Shaping an antibody against a cyanobacterial DUF2283 protein

A tyrosine stands on a strand of this target, among small hydrophobic side chains and a scattering of acidic ones. The target is a DUF2283 domain-containing protein from Cyanobacteriota, and the binder is an antibody Fv. All structures and binding effects here come from prediction, with nothing measured in a laboratory.

Target sequence: MALTQSIEISRYLNIAKALQTVEQRSCWMMFDAEADVLYINFQNPAQAATDSEVTDDDVVIRYIGDQVIGLTILSVSQR

Starting antibody: VH: EVKLVESGGDLVKPGGSLKLSCAASGFDFELFAFSWVRQTPDKRLEWVATIREDADEKYYPDSVKGRFTISRDNAKNTLYLQIDSLKSEDTAIYFCARELDENLFYYWGQGTSVTVSS VL: DIVMTQSPATLSVTPGDRVSLSCRASQTVNAFLHWYQQKSHESPRLLIKFASKLESGIPSRFSGSGSGSDFTLSINSVEPEDVGVYYCQNSYSLPATFGGGTKLEIK

In silico complex, binder last:
């Protein structure tokens, strides 16, 4: 792995555009390239869900009560 | 490369205790929840412990609750399972696993063998 | 606890056969049902997640179907390397429970 790997700011500007429309003011994201999964957690540290569902768009939505606490986005490379 | 390596399995007598370790590398250990899953001699698989990213959040099935304690040391990238009051039914290969989603075991170690016999 | 029941216990087949392995949950697990393969002297390996979603790197001859309480793992043309034990596993609620396994062997 190169220690001086550059950051492509334009890719992160796309994240900024997408965040303009979301209600959540903070989230923690982690991409596991080997598992091809993107984790988005709205609490830090991540908490256990009391309920979950898997959408037709291959997203696991994790809840505590009615509150969404995180998303597990599957098959990232195929999107 | 994600790697999980268990150690500490041994031959012990009923009523004894044992501490298992799982050394992790290749990822940010503190960002993930971990589980222990055991395989008994009849090849059945049984989940026996989970520790969340918040190390105070721990879960166990009734079969081991009160006797097993899962813990983590984020500074050492190591997961532990303390097994007390050992019974013959605790004889198994113990795997550590990193969860992909809650209770979904994607990354597995190679296992460490625990034998409880009188 | 949700009991996972797999059948048959052993399946002896010829390469090229189409096979189906059954897994039934004692109550609904929705789509939170996963399939693992374990070859001799190895750790389990995830094959199919969320009932039907094939894990990356797993051959397309494997497929999963079902929801709720009845699930099937299918191999549309068995290969010699598919020998091993196949487990279904519930992640819908704690305790996470595994089926007893189906041993696949070549005759």
């Amino acid at each position: 792995m190169a220690l001086t790997q550059s950051i492509e700011i334009s890719r992160y500007l796309n994240i900024a555009k997408a965040l303009q429309t979301v209600e959540q003011r903070s989230c923690w994201m982690m991409f596991d390239a080997e598992a091809d999964v993107l984790y988005i957690n709205f609490q830090n540290p991540a908490q256990a869900a009391t309920d979950s569902e898997v959408t037709d768009d291959d997203v696991v939505i994790r809840y505590i009560g009615d509150q969404v606490i995180g998303l597990t986005i599957l098959s990232v490379s195929q999107r | 490369e994600v790697k999980l390596v268990e150690s500490g399995g041994d031959l012990v007598k009923p009523g004894g205790s044992l501490k298992l370790s799982c050394a992790a590398s290749g990822f940010d250990f503190e960002l993930f929840a971990f589980s222990w899953v055991r395989q008994t001699p009849d090849k059945r698989l049984e989940w026996v412990a989970t520790i969340r990213e918040d190390a105070d959040e721990k879960y166990y099935p009734d079969s081991v609750k009160g006797r097993f304690t899962i813990s983590r040391d984020n500074a050492k990238n190591t997961l532990y399972l303390q097994i007390d009051s050992l019974k013959s039914e605790d004889t198994a290969i113990y795997f550590c696993a990193r969860e992909l989603d809650e209770n979904l075991f994607y990354y597995w170690g190679q296992g460490t063998s625990v034998t409880v016999s009188s | 606890d949700i009991v996972m029941t797999q059948s048959p216990a052993t399946l002896s087949v010829t390469p090229g056969d189409r096979v189906s392995l059954s897994c039934r949950a004692s109550q609904t697990v929705n789509a939170f049902l996963h399939w693992y393969q374990q070859k001799s002297h190895e750790s389990p390996r995830l094959l199919i997640k969320f009932a039907s979603k094939l894990e990356s790197g797993i051959p397309s001859r494997f497929s999963g179907s079902g929801s709720g309480s009845d699930f099937t793992l299918s191999i549309n043309s068995v290969e010699p390397e598919d020998v091993g034990v196949y487990y279904c596993q519930n992640s819908y609620s704690l305790p996470a429970t595994f089926g007893g396994g189906t041993k696949l062997e070549i005759k």

HC and LC mark residues of the heavy and light chains, and residues without a chain label belong to the target. Numbering runs sequentially along each chain rather than following an antibody scheme. Each variant is built on and compared with the reference, the best design so far, which is initially the starting antibody.

Would HC D54G, HC E57P, HC L100N and HC Y106L hurt predicted binding? In CDR-H2, HC D54 rests on P45 and HC E57 grazes Q47 and A48. In CDR-H3, HC L100 packs against V37 and hydrogen-bonds through its backbone to Y39, the strand tyrosine, while HC Y106 covers A35. Yes, they are predicted to hurt badly, and no reliable pose emerges. A polar asparagine may suit V37 poorly, but any of the replacements could be responsible.

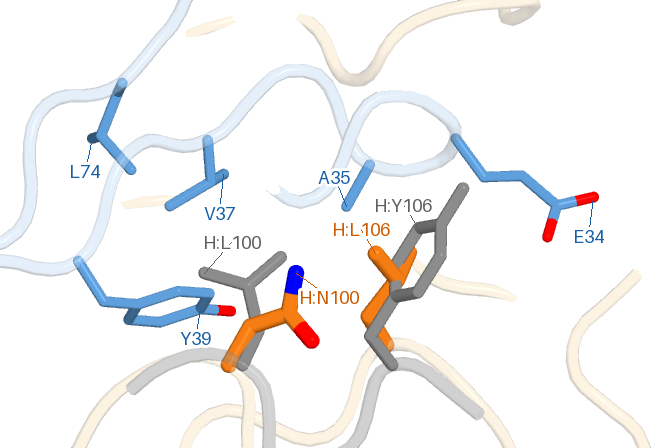
HC L100N and HC Y106L near A35, V37 and Y39, with old side chains gray, new ones orange and target residues blue. In every panel, a dashed line is a polar contact in that particular model; a bond that most other predictions lack is treated as absent in the text.

Are HC D54F, LC F32L, LC K49R and LC E55L expected to raise or lower binding? HC D54 touches P45, LC F32 in CDR-L1 lies on S52 and E53, framework residue LC K49 meets L74, and LC E55 brushes A35. They most likely lower it a great deal. HC F54 adds A46 and LC R49 keeps L74, but LC L32 loses E53 and LC L55 has no lasting partner. Other heavy-chain contacts with A46, A48 and V60 vanish, suggesting a poorer fit across the site.

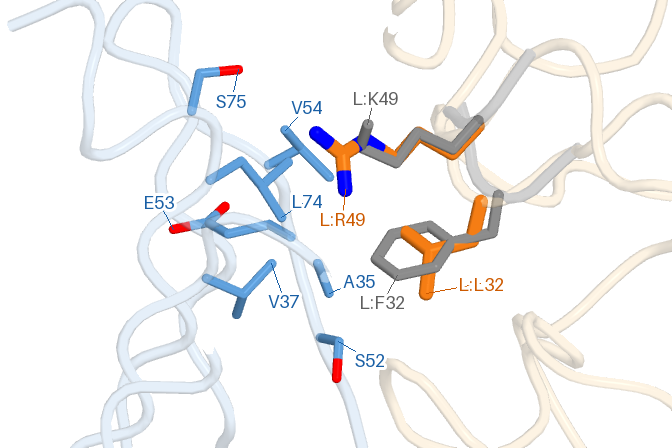
LC F32L and LC K49R beside S52, E53 and L74.

Is a variant with HC F32M, HC E57S, HC Y107H and LC F50A predicted to bind better? HC F32 in CDR-H1 packs against M30 and Y39, and HC E57 skims Q47 and A48. HC Y107 hydrogen-bonds to D32 and touches E34, while LC F50 in CDR-L2 covers V54, V60 and L74. No, predicted binding declines steeply, without a dependable pose. Losing both phenylalanines plausibly strips cover from the hydrophobic strands, though neither loss is tested alone.

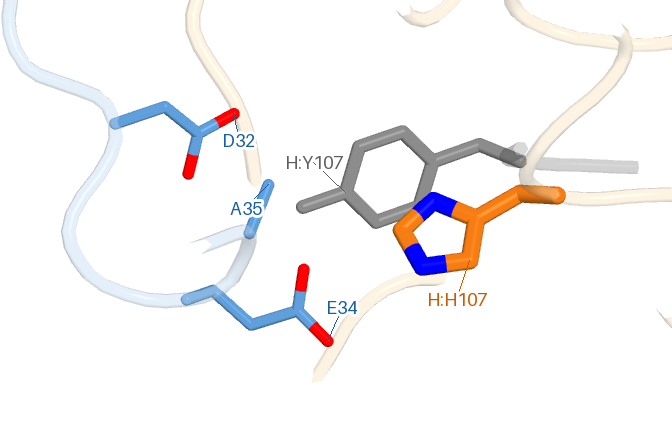
HC Y107H near D32, E34 and A35.

With HC D101N, HC Y106A, HC Y107D and LC K53N, would the antibody be expected to lose grip? HC D101 touches V60 and hydrogen-bonds to T72, HC Y106 and HC Y107 meet D32, E34 and A35 between them, and LC K53 forms a salt bridge with D58. Yes, the modelled grip loosens greatly, and the pose is uncertain. Removing a lysine from D58 while placing an aspartate near D32 and E34 probably makes a poor charge match.

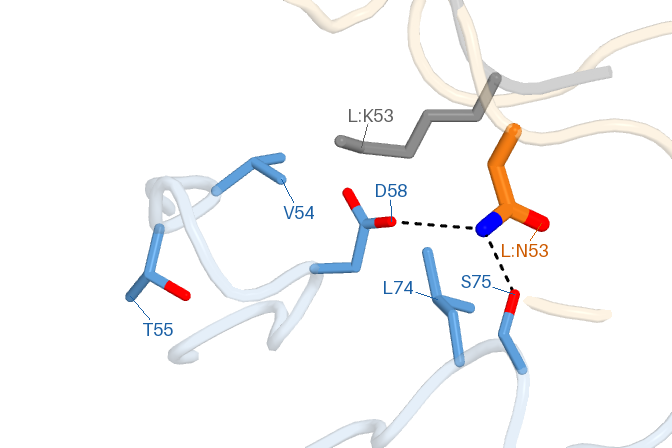
LC K53N near V54, T55 and D58.

What happens with HC R52Y, HC D101T, HC E102D and LC Y92R? HC R52 touches A48 but lies near the like-charged R62, and HC D101 meets V60 and T72. HC E102 packs on A48 and A49, bonding to the A49 backbone and to R62. LC Y92 in CDR-L3 has no regular partner. Predicted binding improves, and this variant becomes the reference.

HC Y52 now lies on Q47 and A48, HC D102 keeps the hydrogen bond and salt bridge, and LC R92 pairs with D51. HC E57 also gains packing on A48 and a hydrogen bond to its backbone. HC T101 only grazes R62 and T72, and HC Y107 gives up its earlier D32 bond and E34 packing. Relieving a repulsion and adding a salt bridge could explain the gain, but the credit is shared.

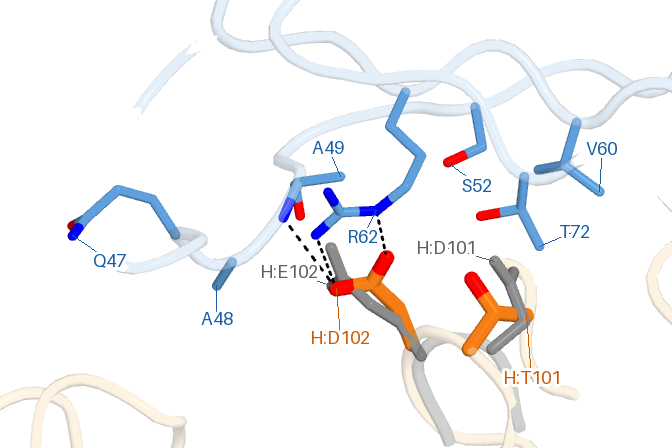
HC E102D and HC D101T near A49, V60, R62 and T72.

Would HC D54W, HC L100V, HC T101D and HC Y106S harm modelled binding? The old residues touch P45, V37 and Y39, the fringe of R62 and T72, and A35, respectively. Yes, severe harm is predicted, with no trustworthy pose. Valine and serine may be too short to preserve the CDR-H3 packing, although the bulky tryptophan and restored aspartate could also contribute.

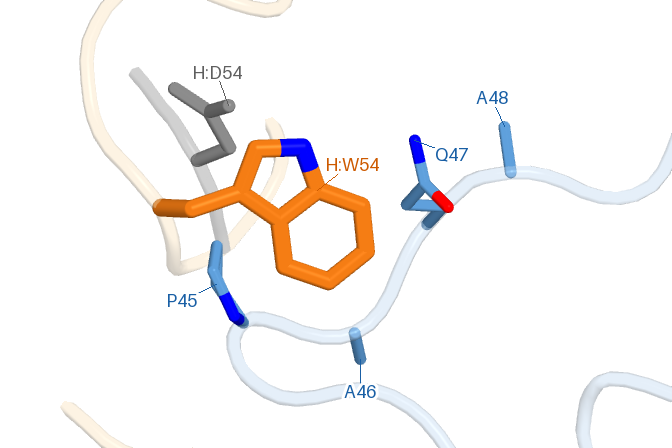
HC D54W beside the loop from P45 to A48.

Are HC F32Y, HC Y52K, HC L100Y and LC F50Y expected to raise or lower binding? HC F32 covers M30 and Y39, HC Y52 meets Q47 and A48, HC L100 holds V37 and Y39, and LC F50 spans V54, V60 and L74. They most likely lower it sharply. The antibody shifts, with HC Y100 leaving V37 to touch M30 and Y39 and hydrogen-bond to N41. HC Y32 trades Y39 for D32, LC Y50 loses L74, and HC K52 finds no stable contact. New bonds form at E34, but those to the A48 and A49 backbone break. The larger side chains may not fit the original arrangement.

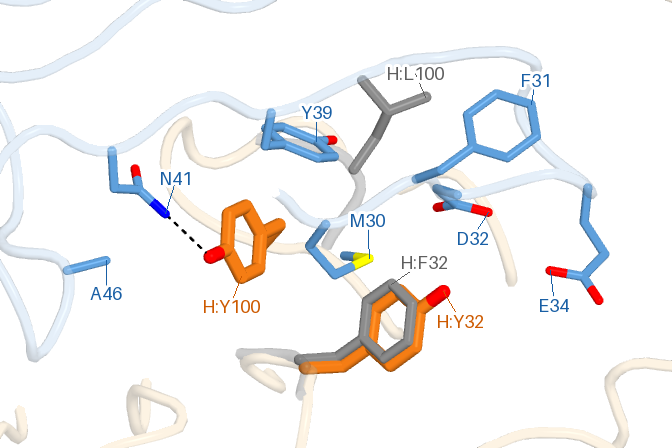
HC L100Y and HC F32Y near M30, D32, Y39 and N41, with the reference overlaid on the variant's pose.

Is predicted binding improved by HC D54H, HC E57P, HC D102S and HC Y107W? HC D54 touches P45, and HC E57 meets Q47 and bonds to the A48 backbone. HC D102 links to A49 and R62, and HC Y107 now hydrogen-bonds to E34. No, computed binding falls a long way, and no pose is convincing. Serine cannot keep the salt bridge and proline may distort CDR-H2, so both are suspects.

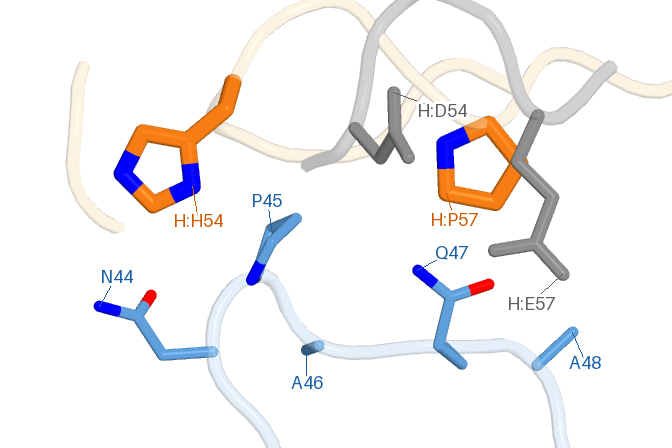
HC E57P and HC D54H beside P45, Q47 and A48.

Would HC L100F alone be expected to cost the antibody its grip? The leucine sits against V37, with its backbone bonded to Y39. Yes, the predicted grip loosens drastically, leaving no credible pose. This isolates the position and shows that being hydrophobic is not enough. Leucine's shape probably lets it pack while keeping its backbone within reach of the target strand.

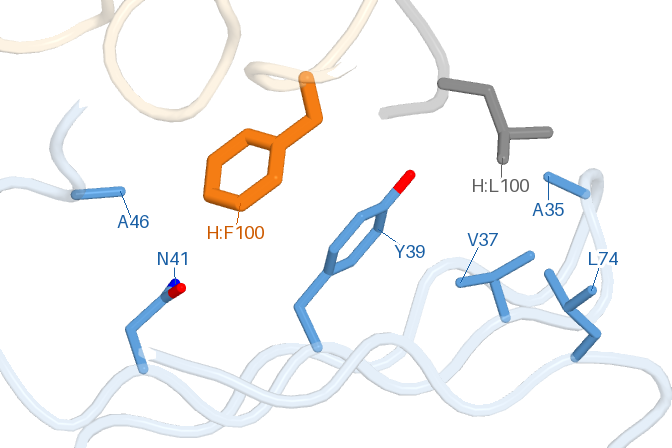
HC L100F near V37, Y39 and L74, with the variant overlaid on the reference pose.

What becomes of binding with HC Y52M, HC E57Q, HC T101H and HC D102E? HC Y52 and HC E57 hold Q47 and A48, HC T101 brushes R62 and T72, and HC D102 bonds to A49 and R62. It is predicted to weaken. HC M52 touches only A48, but HC Q57 hydrogen-bonds to both Q47 and the A48 backbone, HC H101 packs against V60 and R62, and HC E102 keeps both bonds. These contacts offer no clear explanation for the decline.

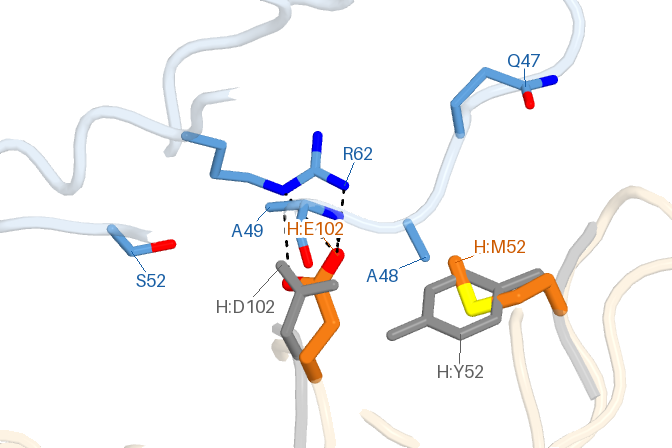
HC D102E and HC Y52M near Q47, A48, A49 and R62.

Would HC E53Q hurt computed binding? In the reference, this CDR-H2 glutamate only skims P45 and A46. No, it should actually help, according to the prediction, and the variant becomes the reference. Glutamine makes the same faint contacts, and HC D54 loses its packing on P45, so contacts do not account for the gain. Shedding an unpaired negative charge may suit a site rich in acids.

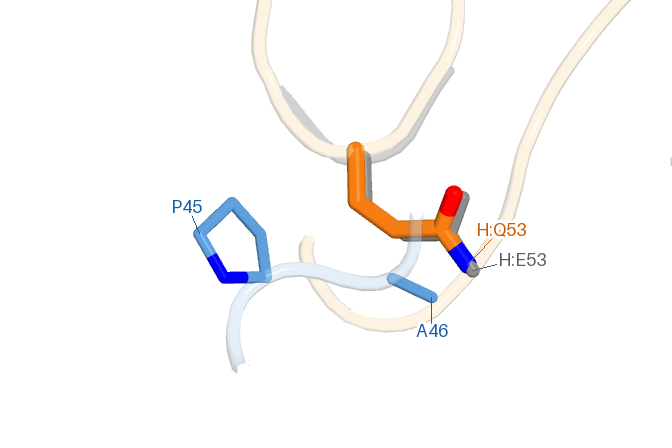
HC E53Q beside P45 and A46.

Should HC Y59W raise or lower predicted binding? This CDR-H2 tyrosine rests on A48. It most likely lowers it. Tryptophan still touches A48 and HC D54 regains P45, leaving the cause unclear. Perhaps a small alanine offers the larger ring nothing more to cover.

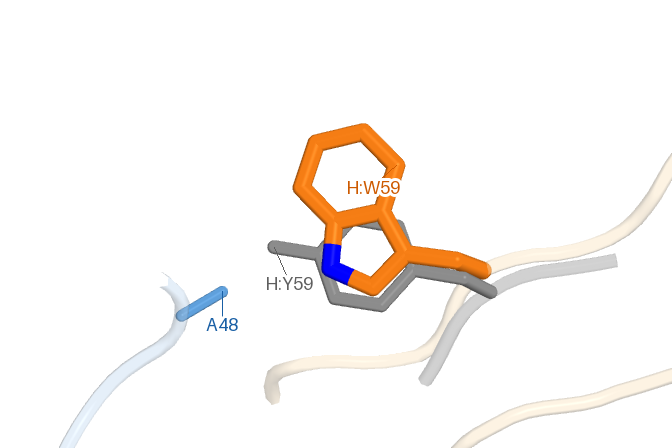
HC Y59W beside A48.

Does HC L31F improve modelled binding? This CDR-H1 leucine packs against M30. No, predicted binding is about on a par, and the reference stays. The ring reaches M29, M30 and Y39, and nearby residues gain contacts with M30, P45 and A46, while LC F32 lets go of V54. There seems to be room for phenylalanine, but the extra contacts bring no evident benefit.

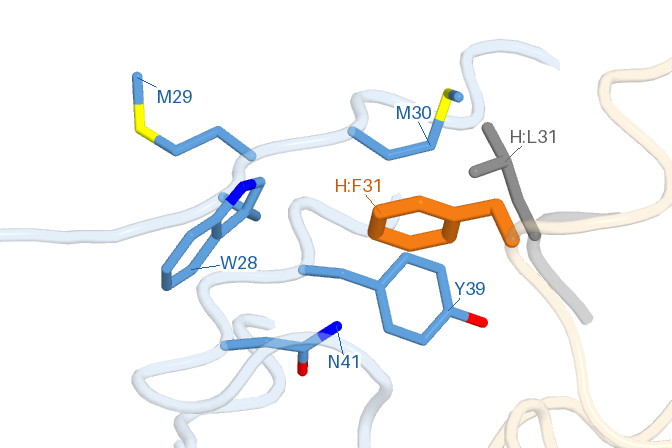
HC L31F near M29, M30 and Y39.

If HC L31F comes with HC Y107K, LC A51G and LC S56V, is the grip expected to loosen? HC L31 touches M30 and HC Y107 hydrogen-bonds to E34, while the two CDR-L2 residues have no consistent partners. No, the modelled grip tightens, and all four replacements enter the reference. HC F31 covers M30 and Y39, HC K107 grazes E34, LC V56 brushes E34 through D36, and LC G51 remains out of contact. Framework residue HC V2 gains packing and a backbone hydrogen bond with E34, and HC Q53 settles on A46. Since HC L31F alone changes little, the gain presumably needs at least one of its companions, perhaps the lysine beside the acidic loop.

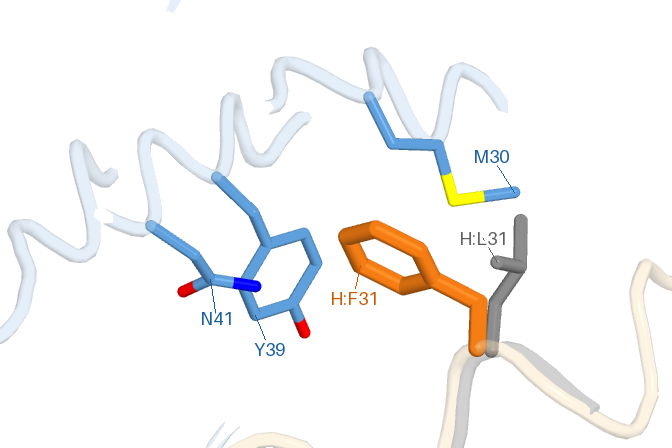
HC L31F near M30, Y39 and N41.

What happens if the antibody takes HC D54G, HC E57R, HC L100I and LC F50L? HC D54 grazes P45 and A46, HC E57 holds Q47 and A48, HC L100 meets V37 and Y39, and LC F50 covers V54, V60 and L74. Computed binding gets weaker. HC G54 stays marginal, HC R57 only brushes Q47, and HC I100 keeps the backbone bond but loses V37. LC L50 retains just V54, and HC Y106 loses a hydrogen bond to E34. Thinner hydrophobic packing and the lost A48 bond are plausible causes.

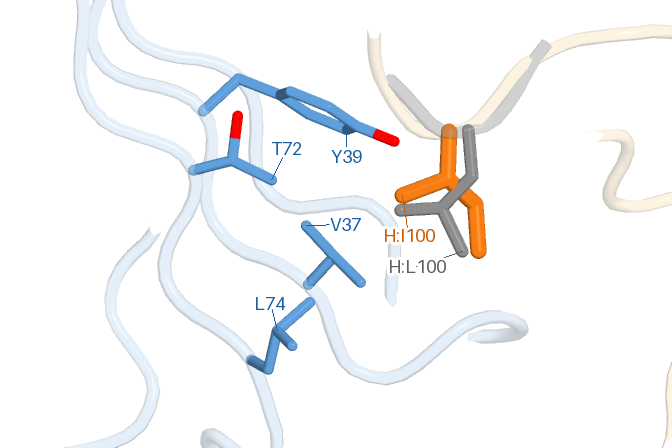
HC L100I near V37, Y39, T72 and L74.

Would HC Y52M by itself hurt predicted binding? The tyrosine lies against Q47 and A48. No, it likely has no real effect, and the reference is kept. Methionine covers both residues, and HC D102 gains packing on A49, while HC Q53 loses packing on A46 and HC E57 on A48. An uncharged side chain of similar reach seems sufficient, which suggests that the earlier decline with this methionine involved the accompanying replacements.

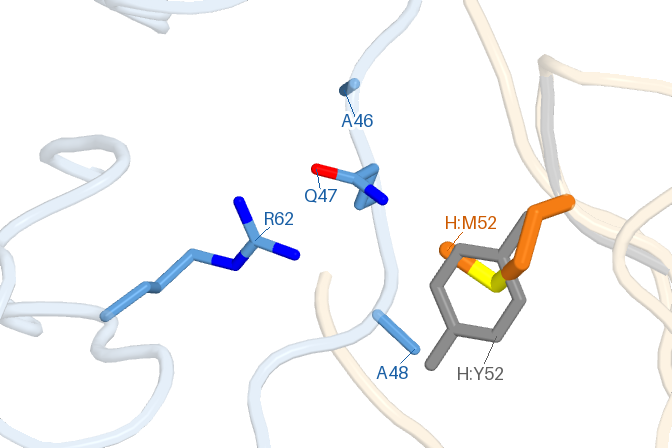
HC Y52M near Q47, A48 and R62.

The best design overall carries HC L31F, HC R52Y, HC E53Q, HC D101T, HC E102D, HC Y107K, LC A51G, LC S56V and LC Y92R. It is predicted to bind far better than the starting antibody, with a confidently modelled interface.

Final antibody: VH: EVKLVESGGDLVKPGGSLKLSCAASGFDFEFFAFSWVRQTPDKRLEWVATIYQDADEKYYPDSVKGRFTISRDNAKNTLYLQIDSLKSEDTAIYFCARELTDNLFYKWGQGTSVTVSS VL: DIVMTQSPATLSVTPGDRVSLSCRASQTVNAFLHWYQQKSHESPRLLIKFGSKLEVGIPSRFSGSGSGSDFTLSINSVEPEDVGVYYCQNSRSLPATFGGGTKLEIK

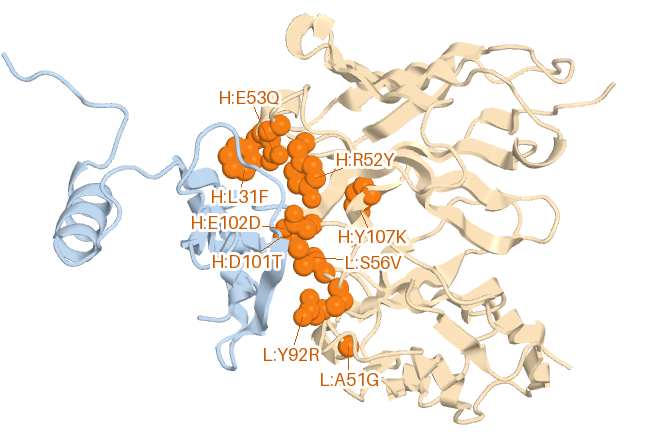
The whole final complex, with the target pale blue, the binder pale orange and side chains that differ from the start as orange spheres.

The predictions favor closely fitted hydrophobic cover over this target's strands. That means leucine at HC 100 against V37, with its backbone bonded to Y39, and phenylalanines at HC 32 over M30 and Y39, LC 50 over V54, V60 and L74, and LC 32 over S52 to V54. HC 31 accepts leucine or phenylalanine. Along the loop from P45 to A49, they favor tyrosine or methionine at HC 52, neutral glutamine at HC 53, tyrosine at HC 59 and glutamate at HC 57 bonding to the A48 backbone.

Around this packing, the favored design pairs HC R98 with D32, LC K53 with D58, LC R92 with D51 and HC D102 with R62, while HC Y106 and HC V2 hold E34. Most of these preferences rest on retained contacts or grouped replacements. The clearest things to avoid, each tested alone, are phenylalanine at HC 100, tryptophan at HC 59 and glutamate at HC 53. More tentatively, the predictions discourage other substitutes for HC L100, positive charge at HC 52 near R62, and smaller side chains at LC 50 or HC 106.